Reading mutations in a minibinder for an HTH arsR-type protein

The target is an HTH arsR-type domain-containing protein from the Terrabacteria group, possibly just one domain of it.

Target sequence: MYDNDDLTRILAATSDPVRLEIIFLLDHGDKMNVGQISSHFRLSRPAISHHLKVLKDAGVVRSEKSGQEIFYWLNFERVVLALRALADKIERNYLPYKTRE

Starting binder sequence: MKEKLEQLIQVLVDLAESQGEKVDVEKNDFFGAEPDDSGNPIVVIDEKFYKKLQKSKYKEKFEKLAKELNLVLVDEYEDHVVFESTILWKDVQ

This is the structural model for those sequences.
């Protein structure tokens, strides 16, 4: 069960266009390092590293050091469960109020 | 304020070039600038490059320009540092 603070952190982290595109690069389950991710953007490597830091702090991505590199991947369950819980809550509560009139 | 940011970025370019690097301001391994949600600049700098800046002859000019832009070091991470402006340009005008 997600509380509002968890949902807010996930939504805030995913609301940036660059961070959303990073999520879509990772949505196949692949692990990617900063160089691989940054090759898809016209942004500096430090800027991409900072976007990844924001995503990681919100729990949207995970990371692991392997040798000299850090690899990132999508925390699929956290993201999907939070978004689905929001959608389910809105759907469950919306119709009774709209159809009573 | 845009001209001051361009001067600050040029200091970072000058440092990189002094190290033998050719730098594309928009896509490089050392630094970048982008607006925050309010349209104010944030400047992100690679941690190793930032340490080189702090030991270089460019340090004083960088700090002077950062102060004029009200760019404050707000975060230091293992691989990068973040400067953010805290005063809107138009509020001074």
């Amino acid at each position: 069960m997600y509380d509002n603070d968890d949902l807010t952190r996930i939504l805030a982290a995913t609301s940036d266009p660059v961070r959303l595109e990073i999520i879509f690069l990772l949505d196949h389950g692949d692990k990617m390092n900063v160089g691989q991710i940054s090759s898809h953007f016209r942004l500096s490597r430090p800027a991409i590293s900072h976007h990844l830091k924001v995503l990681k702090d919100a729990g949207v991505v995970r990371s692991e050091k392997s040798g000299q590199e850090i690899f990132y991947w999508l925390n699929f369950e956290r993201v999907v469960l939070a978004l689905r819980a929001l959608a389910d809550k809105i759907e469950r509560n919306y119709l009774p109020y709209k159809t009573r009139e | 304020m845009k001209e001051k940011l361009e001067q600050l970025i040029q200091v970072l370019v000058d440092l990189a070039e002094s190290q033998g690097e050719k730098v594309d301001v928009e896509k490089n391994d050392f630094f970048g600038a982008e607006p925050d949600d309010s349209g104010n600049p944030i400047v992100v700098i690679d941690e190793k490059f930032y340490k080189k800046l702090q030991k270089s002859k460019y340090k004083e000019k960088f700090e002077k320009l950062a102060k004029e832009l009200n760019l404050v070091l707000v975060d230091e991470y293992e691989d990068h540092v973040v400067f953010e402006s805290t005063i809107l340009w138009k509020d001074v005008q």

All structures here, and all verdicts on whether binding rises, falls or holds, are computed rather than measured.

The starting binder is our first parent, the design a mutant must beat. Its loop residue Tyr77 rests against the target's His50 and Lys53. Is predicted binding worse or better with Tyr77Arg? Much worse. The mutant has no reliable bound pose, perhaps because arginine brings a positive charge close to Lys53.

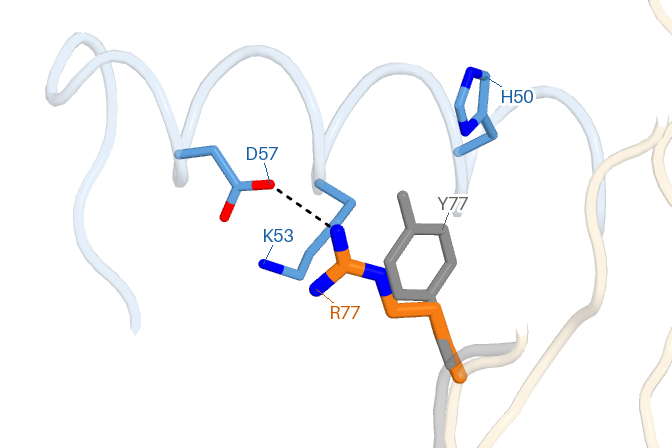
Tyr77Arg beside the target's His50, Lys53 and Asp57, with the old side chain gray, the new one orange and target residues blue. The close-ups each come from a single predicted structure, whose polar contacts are dashed; a bond that most other predictions lack is treated as absent in the text.

The binder's Glu34 hydrogen-bonds to the target's His51, while its His80 lies against Ser49 and hydrogen-bonds to His50. Do Glu34Met, Tyr77Val and His80Ile together weaken the predicted hold? No, it becomes firmer, and this mutant is the new parent. Met34 packs against the target's Ala47 and His50, Val77 against Lys53, and Ile80 against Pro46, Ser49 and His50. The binder's Asp75 also gains a salt bridge to Lys53. This target helix seems to suit nonpolar cover, though no single mutation can take the credit.

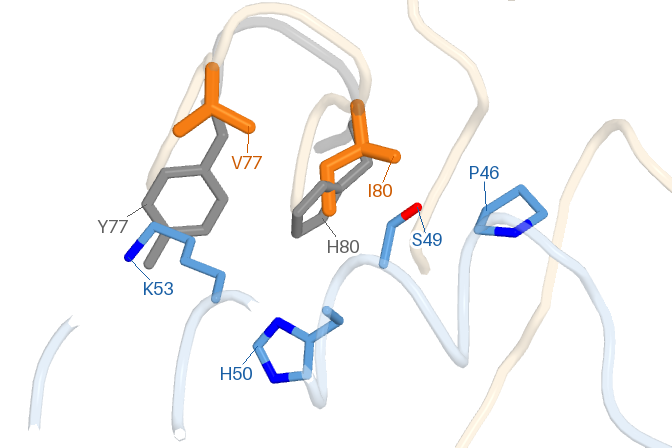
His80Ile and Tyr77Val with the target's Pro46, Ser49, His50 and Lys53.

The parent's Asp24 forms a salt bridge with the target's Arg42, its Asn28 makes a backbone hydrogen bond with Arg45, and Ile80 covers the helix. Are Asp24Glu, Asn28Gln and Ile80Val harmful or helpful? Very harmful, the prediction suggests. No dependable pose remains. Each mutation alters size by just one carbon, so at least one site probably needs a close fit.

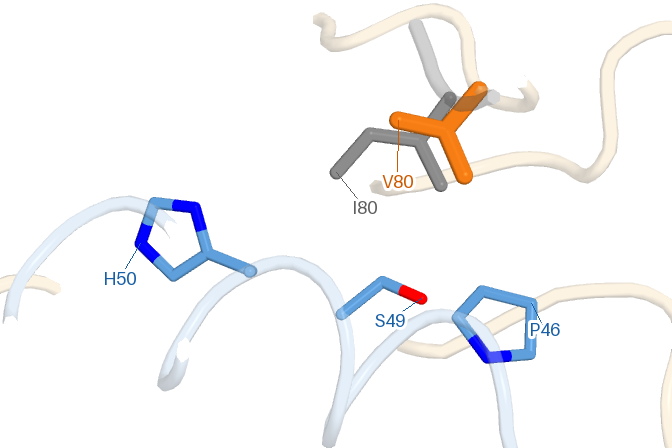
Ile80Val near the target's Pro46, Ser49 and His50.

The binder's Lys27 hydrogen-bonds to the target backbone at Ser38, Phe41 and Leu43, Gly32 grazes Ser44, and Met34 lies on Ala47 and His50. Do Lys27Met, Gly32Asp and Met34Gln cost any predicted binding? Yes, binding is lost. Asp32 gains a hydrogen bond to the target's Ser44, but Met27 only leans on Arg42 and Gln34 scarcely reaches His50. The binder's Asp24 and Glu26 also lose their salt bridges to Arg42, suggesting that their loop loosens without the lysine.

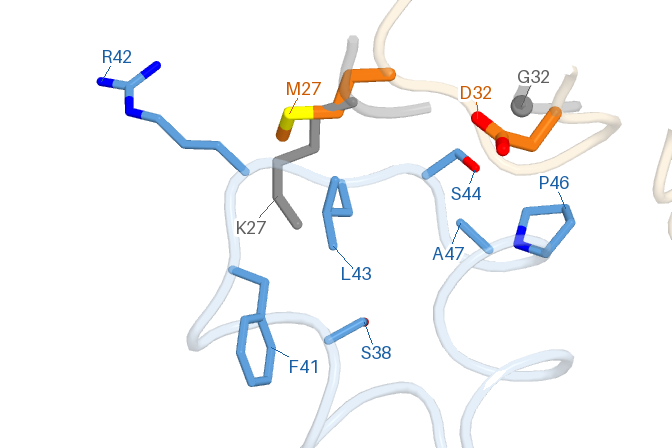
Lys27Met and Gly32Asp around the target's Ser38, Phe41, Arg42, Ser44 and Ala47.

The binder's Asp79 only brushes the target's Ser49. Would Asp79Asn help or hurt the modelled interaction? Neither, really, so the parent stays. Asn79 makes equally faint contact with the target's Gln68 and Ile70, and the charge seems dispensable in this parent.

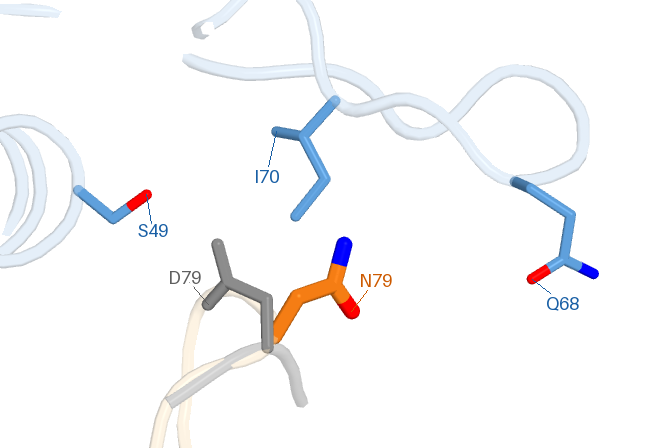
Asp79Asn near the target's Ser49, Gln68 and Ile70.

Next door, the binder's Glu78 skims the target's Ile70, while Ile80 spans Pro46, Ser49 and His50. Is predicted binding worse or better with Glu78Asp, Asp79His and Ile80Gln? Far worse. Asp78 finds a salt bridge with the target's Lys56, but His79 has no lasting partner and Gln80 keeps only Pro46. The binder's Val44 also leaves the target's Ala47. Thinner nonpolar packing is a plausible cause.

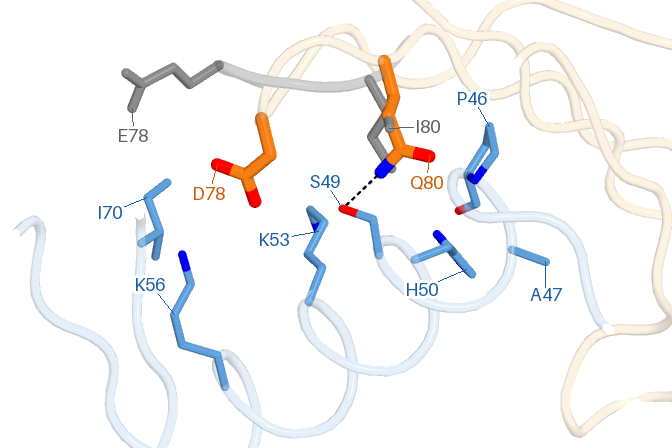
Ile80Gln and Glu78Asp with the target's Pro46, Ser49, His50, Lys56 and Ile70.

The binder's Glu26 pairs with the target's Arg42 and bonds to Ser44 through its backbone, while Ile42 and Asp46 lightly touch His50 and Pro46, respectively. Do Glu26Leu, Ile42Lys and Asp46Asn reduce the expected hold? Yes, sharply. Leu26 keeps the backbone bond but loses the salt bridge, Lys42 hydrogen-bonds to the target's His50, and Asn46 stays marginal. Removing acids and adding a base probably suits this arginine-bearing surface poorly.

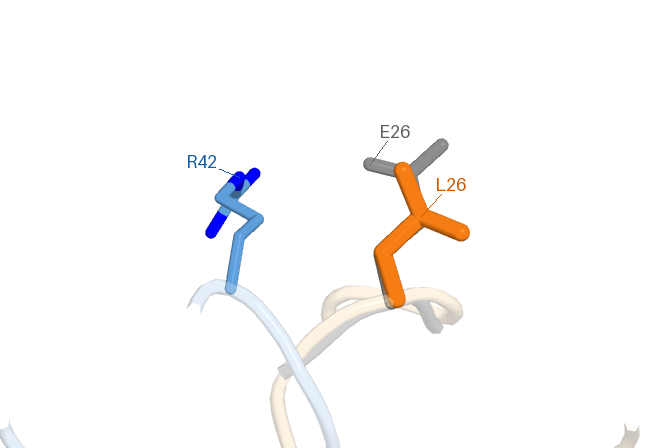
Glu26Leu beside the target's Arg42.

The binder's Asn28 meets the target's Arg45 backbone to backbone. Is Asn28Met alone harmful or helpful? Apparently very harmful, as the prediction no longer settles on a pose. Methionine has the same backbone atoms, so the contact does not explain this. Asparagine may support a loop shape that longer side chains cannot, which would also fit the earlier glutamine mutant.

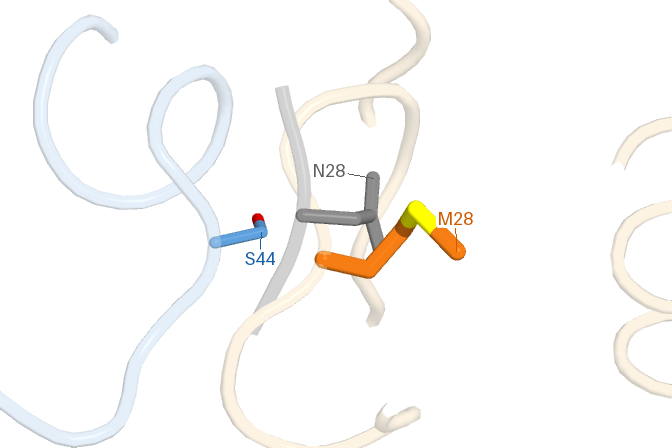
Asn28Met near the target's Ser44.

The parent's Val77 sits against the target's Lys53. Does Val77Asp cost anything in predicted binding? No, it gains binding and becomes the parent. Asp77 forms a salt bridge with Lys53, and the binder's Asp29 backbone and Asp46 side chain both engage the target's Arg45. Charge matching would explain both this gain and the loss with arginine here.

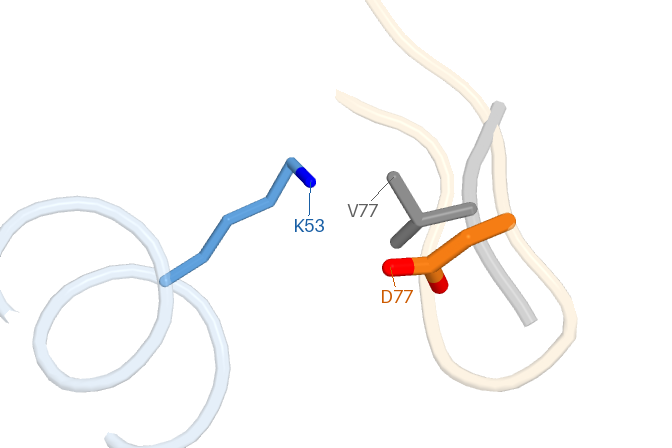
Val77Asp beside the target's Lys53.

The binder's Leu15 and Leu88 have no regular target contact, whereas Ile80 covers Pro46, Ser49 and His50. Would Leu15Phe, Ile80His and Leu88Lys help or hurt the computed interaction? Hurt, considerably. His80 misses the target's His50, and the newly gained links to Arg45 vanish, along with the packing of the binder's Val44 on Ala47. Phe15 and Lys88 remain off the interface, though they could disturb the binder's fold.

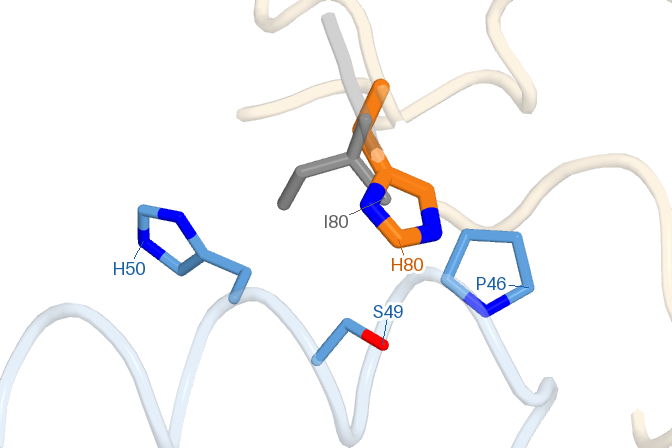
Ile80His with the target's Pro46, Ser49 and His50.

In this parent, Lys27 bonds to the target backbone at Ser38 and Phe41, Phe30 grazes Pro46, and Glu78 forms a salt bridge with Lys65. Is predicted binding worse or better with Lys27Gly, Phe30Tyr and Glu78Asp? Worse. Tyr30 changes little, but Gly27 has no side chain to make those bonds and the shorter Asp78 loses its partner. Either loss could matter.

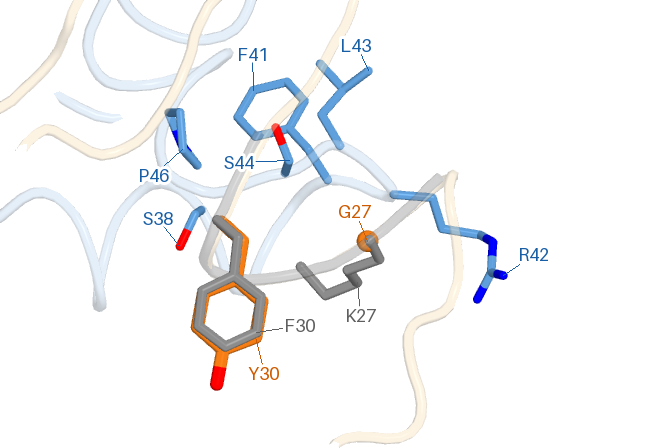
Lys27Gly and Phe30Tyr near the target's Ser38, Phe41, Leu43, Ser44 and Pro46.

The binder's Gly32 lies lightly on the target's Ser44, while Asp77 and Glu78 pair with Lys53 and Lys65. Do Gly32Arg, Asp77Ser and Glu78Asp loosen the modelled hold? Yes, greatly. Arg32 packs against the target's Ser44 and Ala47, and this time Asp78 keeps Lys65, but Ser77 loses Lys53. The shift toward positive charge may be responsible, as may crowding at position 32.

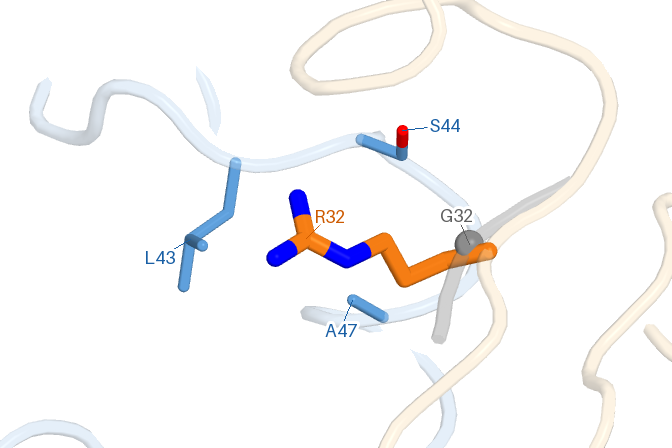
Gly32Arg beside the target's Leu43, Ser44 and Ala47.

The binder's Val82 just reaches the target's His50, Ile80 packs against it, and Lys27 holds the backbone at Ser38 and Phe41. Are Lys27Met, Ile80Phe and Val82Arg harmful or helpful? Very harmful, according to the prediction. Met27 gives up the hydrogen bonds, Phe80 loses the target's His50, and Arg82 lies against the like-charged Lys53. Some links to Arg45 also go, so several causes are possible.

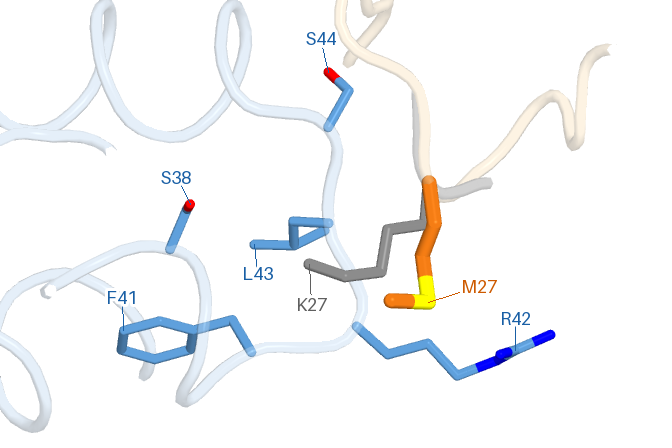
Lys27Met with the target's Ser38, Phe41, Arg42, Leu43 and Ser44.

The parent's Asp75 pairs with the target's Lys53, while Lys27 and Ile80 hold the target's backbone and helix as before. Do Lys27Asp, Asp75Ser and Ile80Asp cost predicted binding? Yes, it falls. Asp80 forms salt bridges with the target's Arg45 and Lys53 and a hydrogen bond to Ser49, but leaves His50. Asp27 makes only glancing contacts and Ser75 none that last. The new charge pairs seem unable to repay these losses.

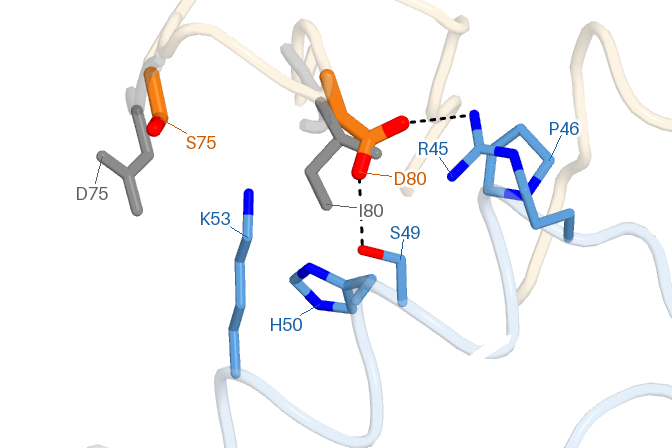
Ile80Asp and Asp75Ser with the target's Arg45, Pro46, Ser49, His50 and Lys53.

Glu47, in a binder helix, has no consistent contact with the target. Would Glu47Asn help or hurt the predicted interaction? Neither, and the parent is kept. Asn47 also stays clear of the target, so charge here probably matters little.

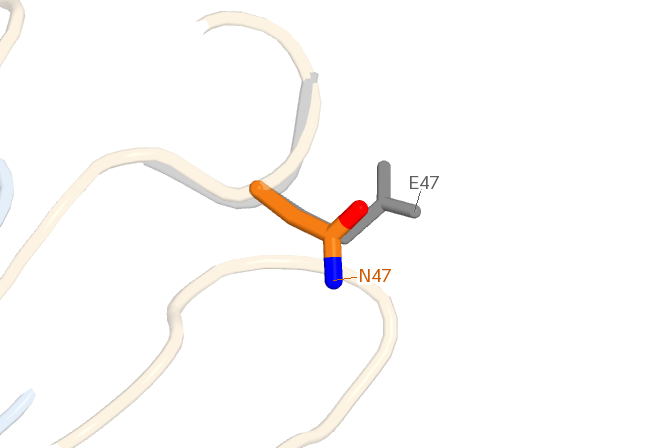
Glu47Asn, with no target residue close enough to draw.

Pro41, in a binder strand, likewise has no steady target partner. Is predicted binding worse or better with Pro41Phe? Better, and the mutant becomes the parent. The phenylalanine makes no steady target contact either, so contacts do not explain the gain. It may stabilize the strand that carries the binder's Ile42 and Val44.

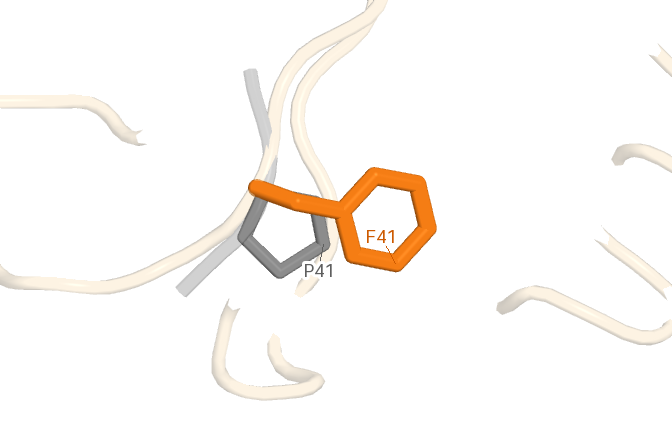
Pro41Phe, with no target residue near enough to show.

The parent's Met34, also in a strand, lies across the target's Ala47, His50 and His51. Does Met34Pro reduce the expected hold? Yes, severely. Pro34 reaches only Ala47, and the binder's Asp29 and Val44 lose contacts with Arg45 and Ala47, respectively. Proline is short and lacks a backbone NH, so it probably both uncovers the histidines and distorts the strand.

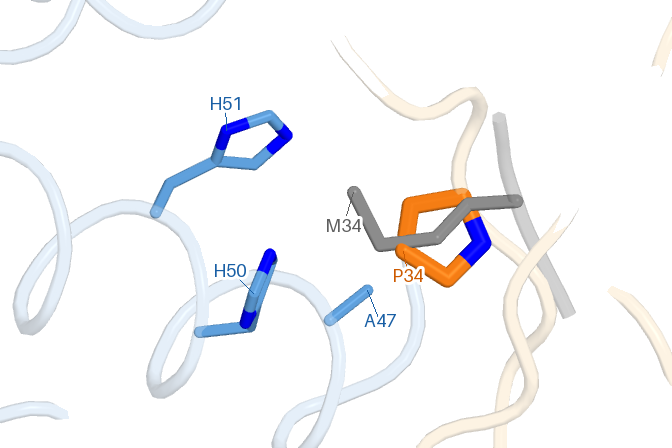
Met34Pro with the target's Ala47, His50 and His51.

The best design carries Glu34Met, Pro41Phe, Tyr77Asp and His80Ile. It is predicted to bind far better than the starting binder, with a confidently modelled interface.

Final binder sequence: MKEKLEQLIQVLVDLAESQGEKVDVEKNDFFGAMPDDSGNFIVVIDEKFYKKLQKSKYKEKFEKLAKELNLVLVDEDEDIVVFESTILWKDVQ

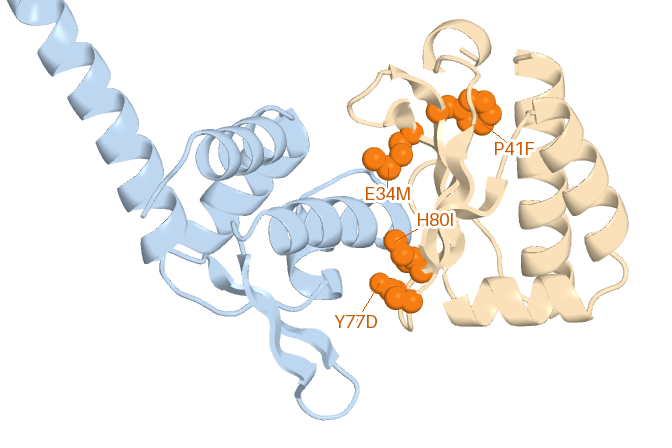
The final complex, with the target pale blue, the binder pale orange and side chains that differ from the start as orange spheres.

What does this target want? The predictions favor nonpolar cover over its Pro46, Ala47, Ser49, His50 and His51, supplied by the binder's Met34, Ile42, Val44 and Ile80. Every mutant that replaces Ile80 fares worse, although each carries other mutations too. They also favor keeping Lys27, whose side chain bonds to the target's backbone, and Asn28, within a loop that makes backbone bonds to the target's Ser44 and Arg45.

Around this core, the predictions favor acids facing the target's bases: Asp24 and Glu26 for Arg42, Asp37 for Arg19, Asp46 and the replaceable Asp79 for Arg45, Asp75 for Lys53, and Glu78 for Lys65. Aspartate is preferred at binder position 77, though its bridge to Lys53 is not prominent in the final model, and phenylalanine at position 41 seems to help indirectly. They disfavor positive charge near the target's Lys53, longer side chains at binder position 28, proline at 34, and giving up packing on the target's His50 for extra polar contacts.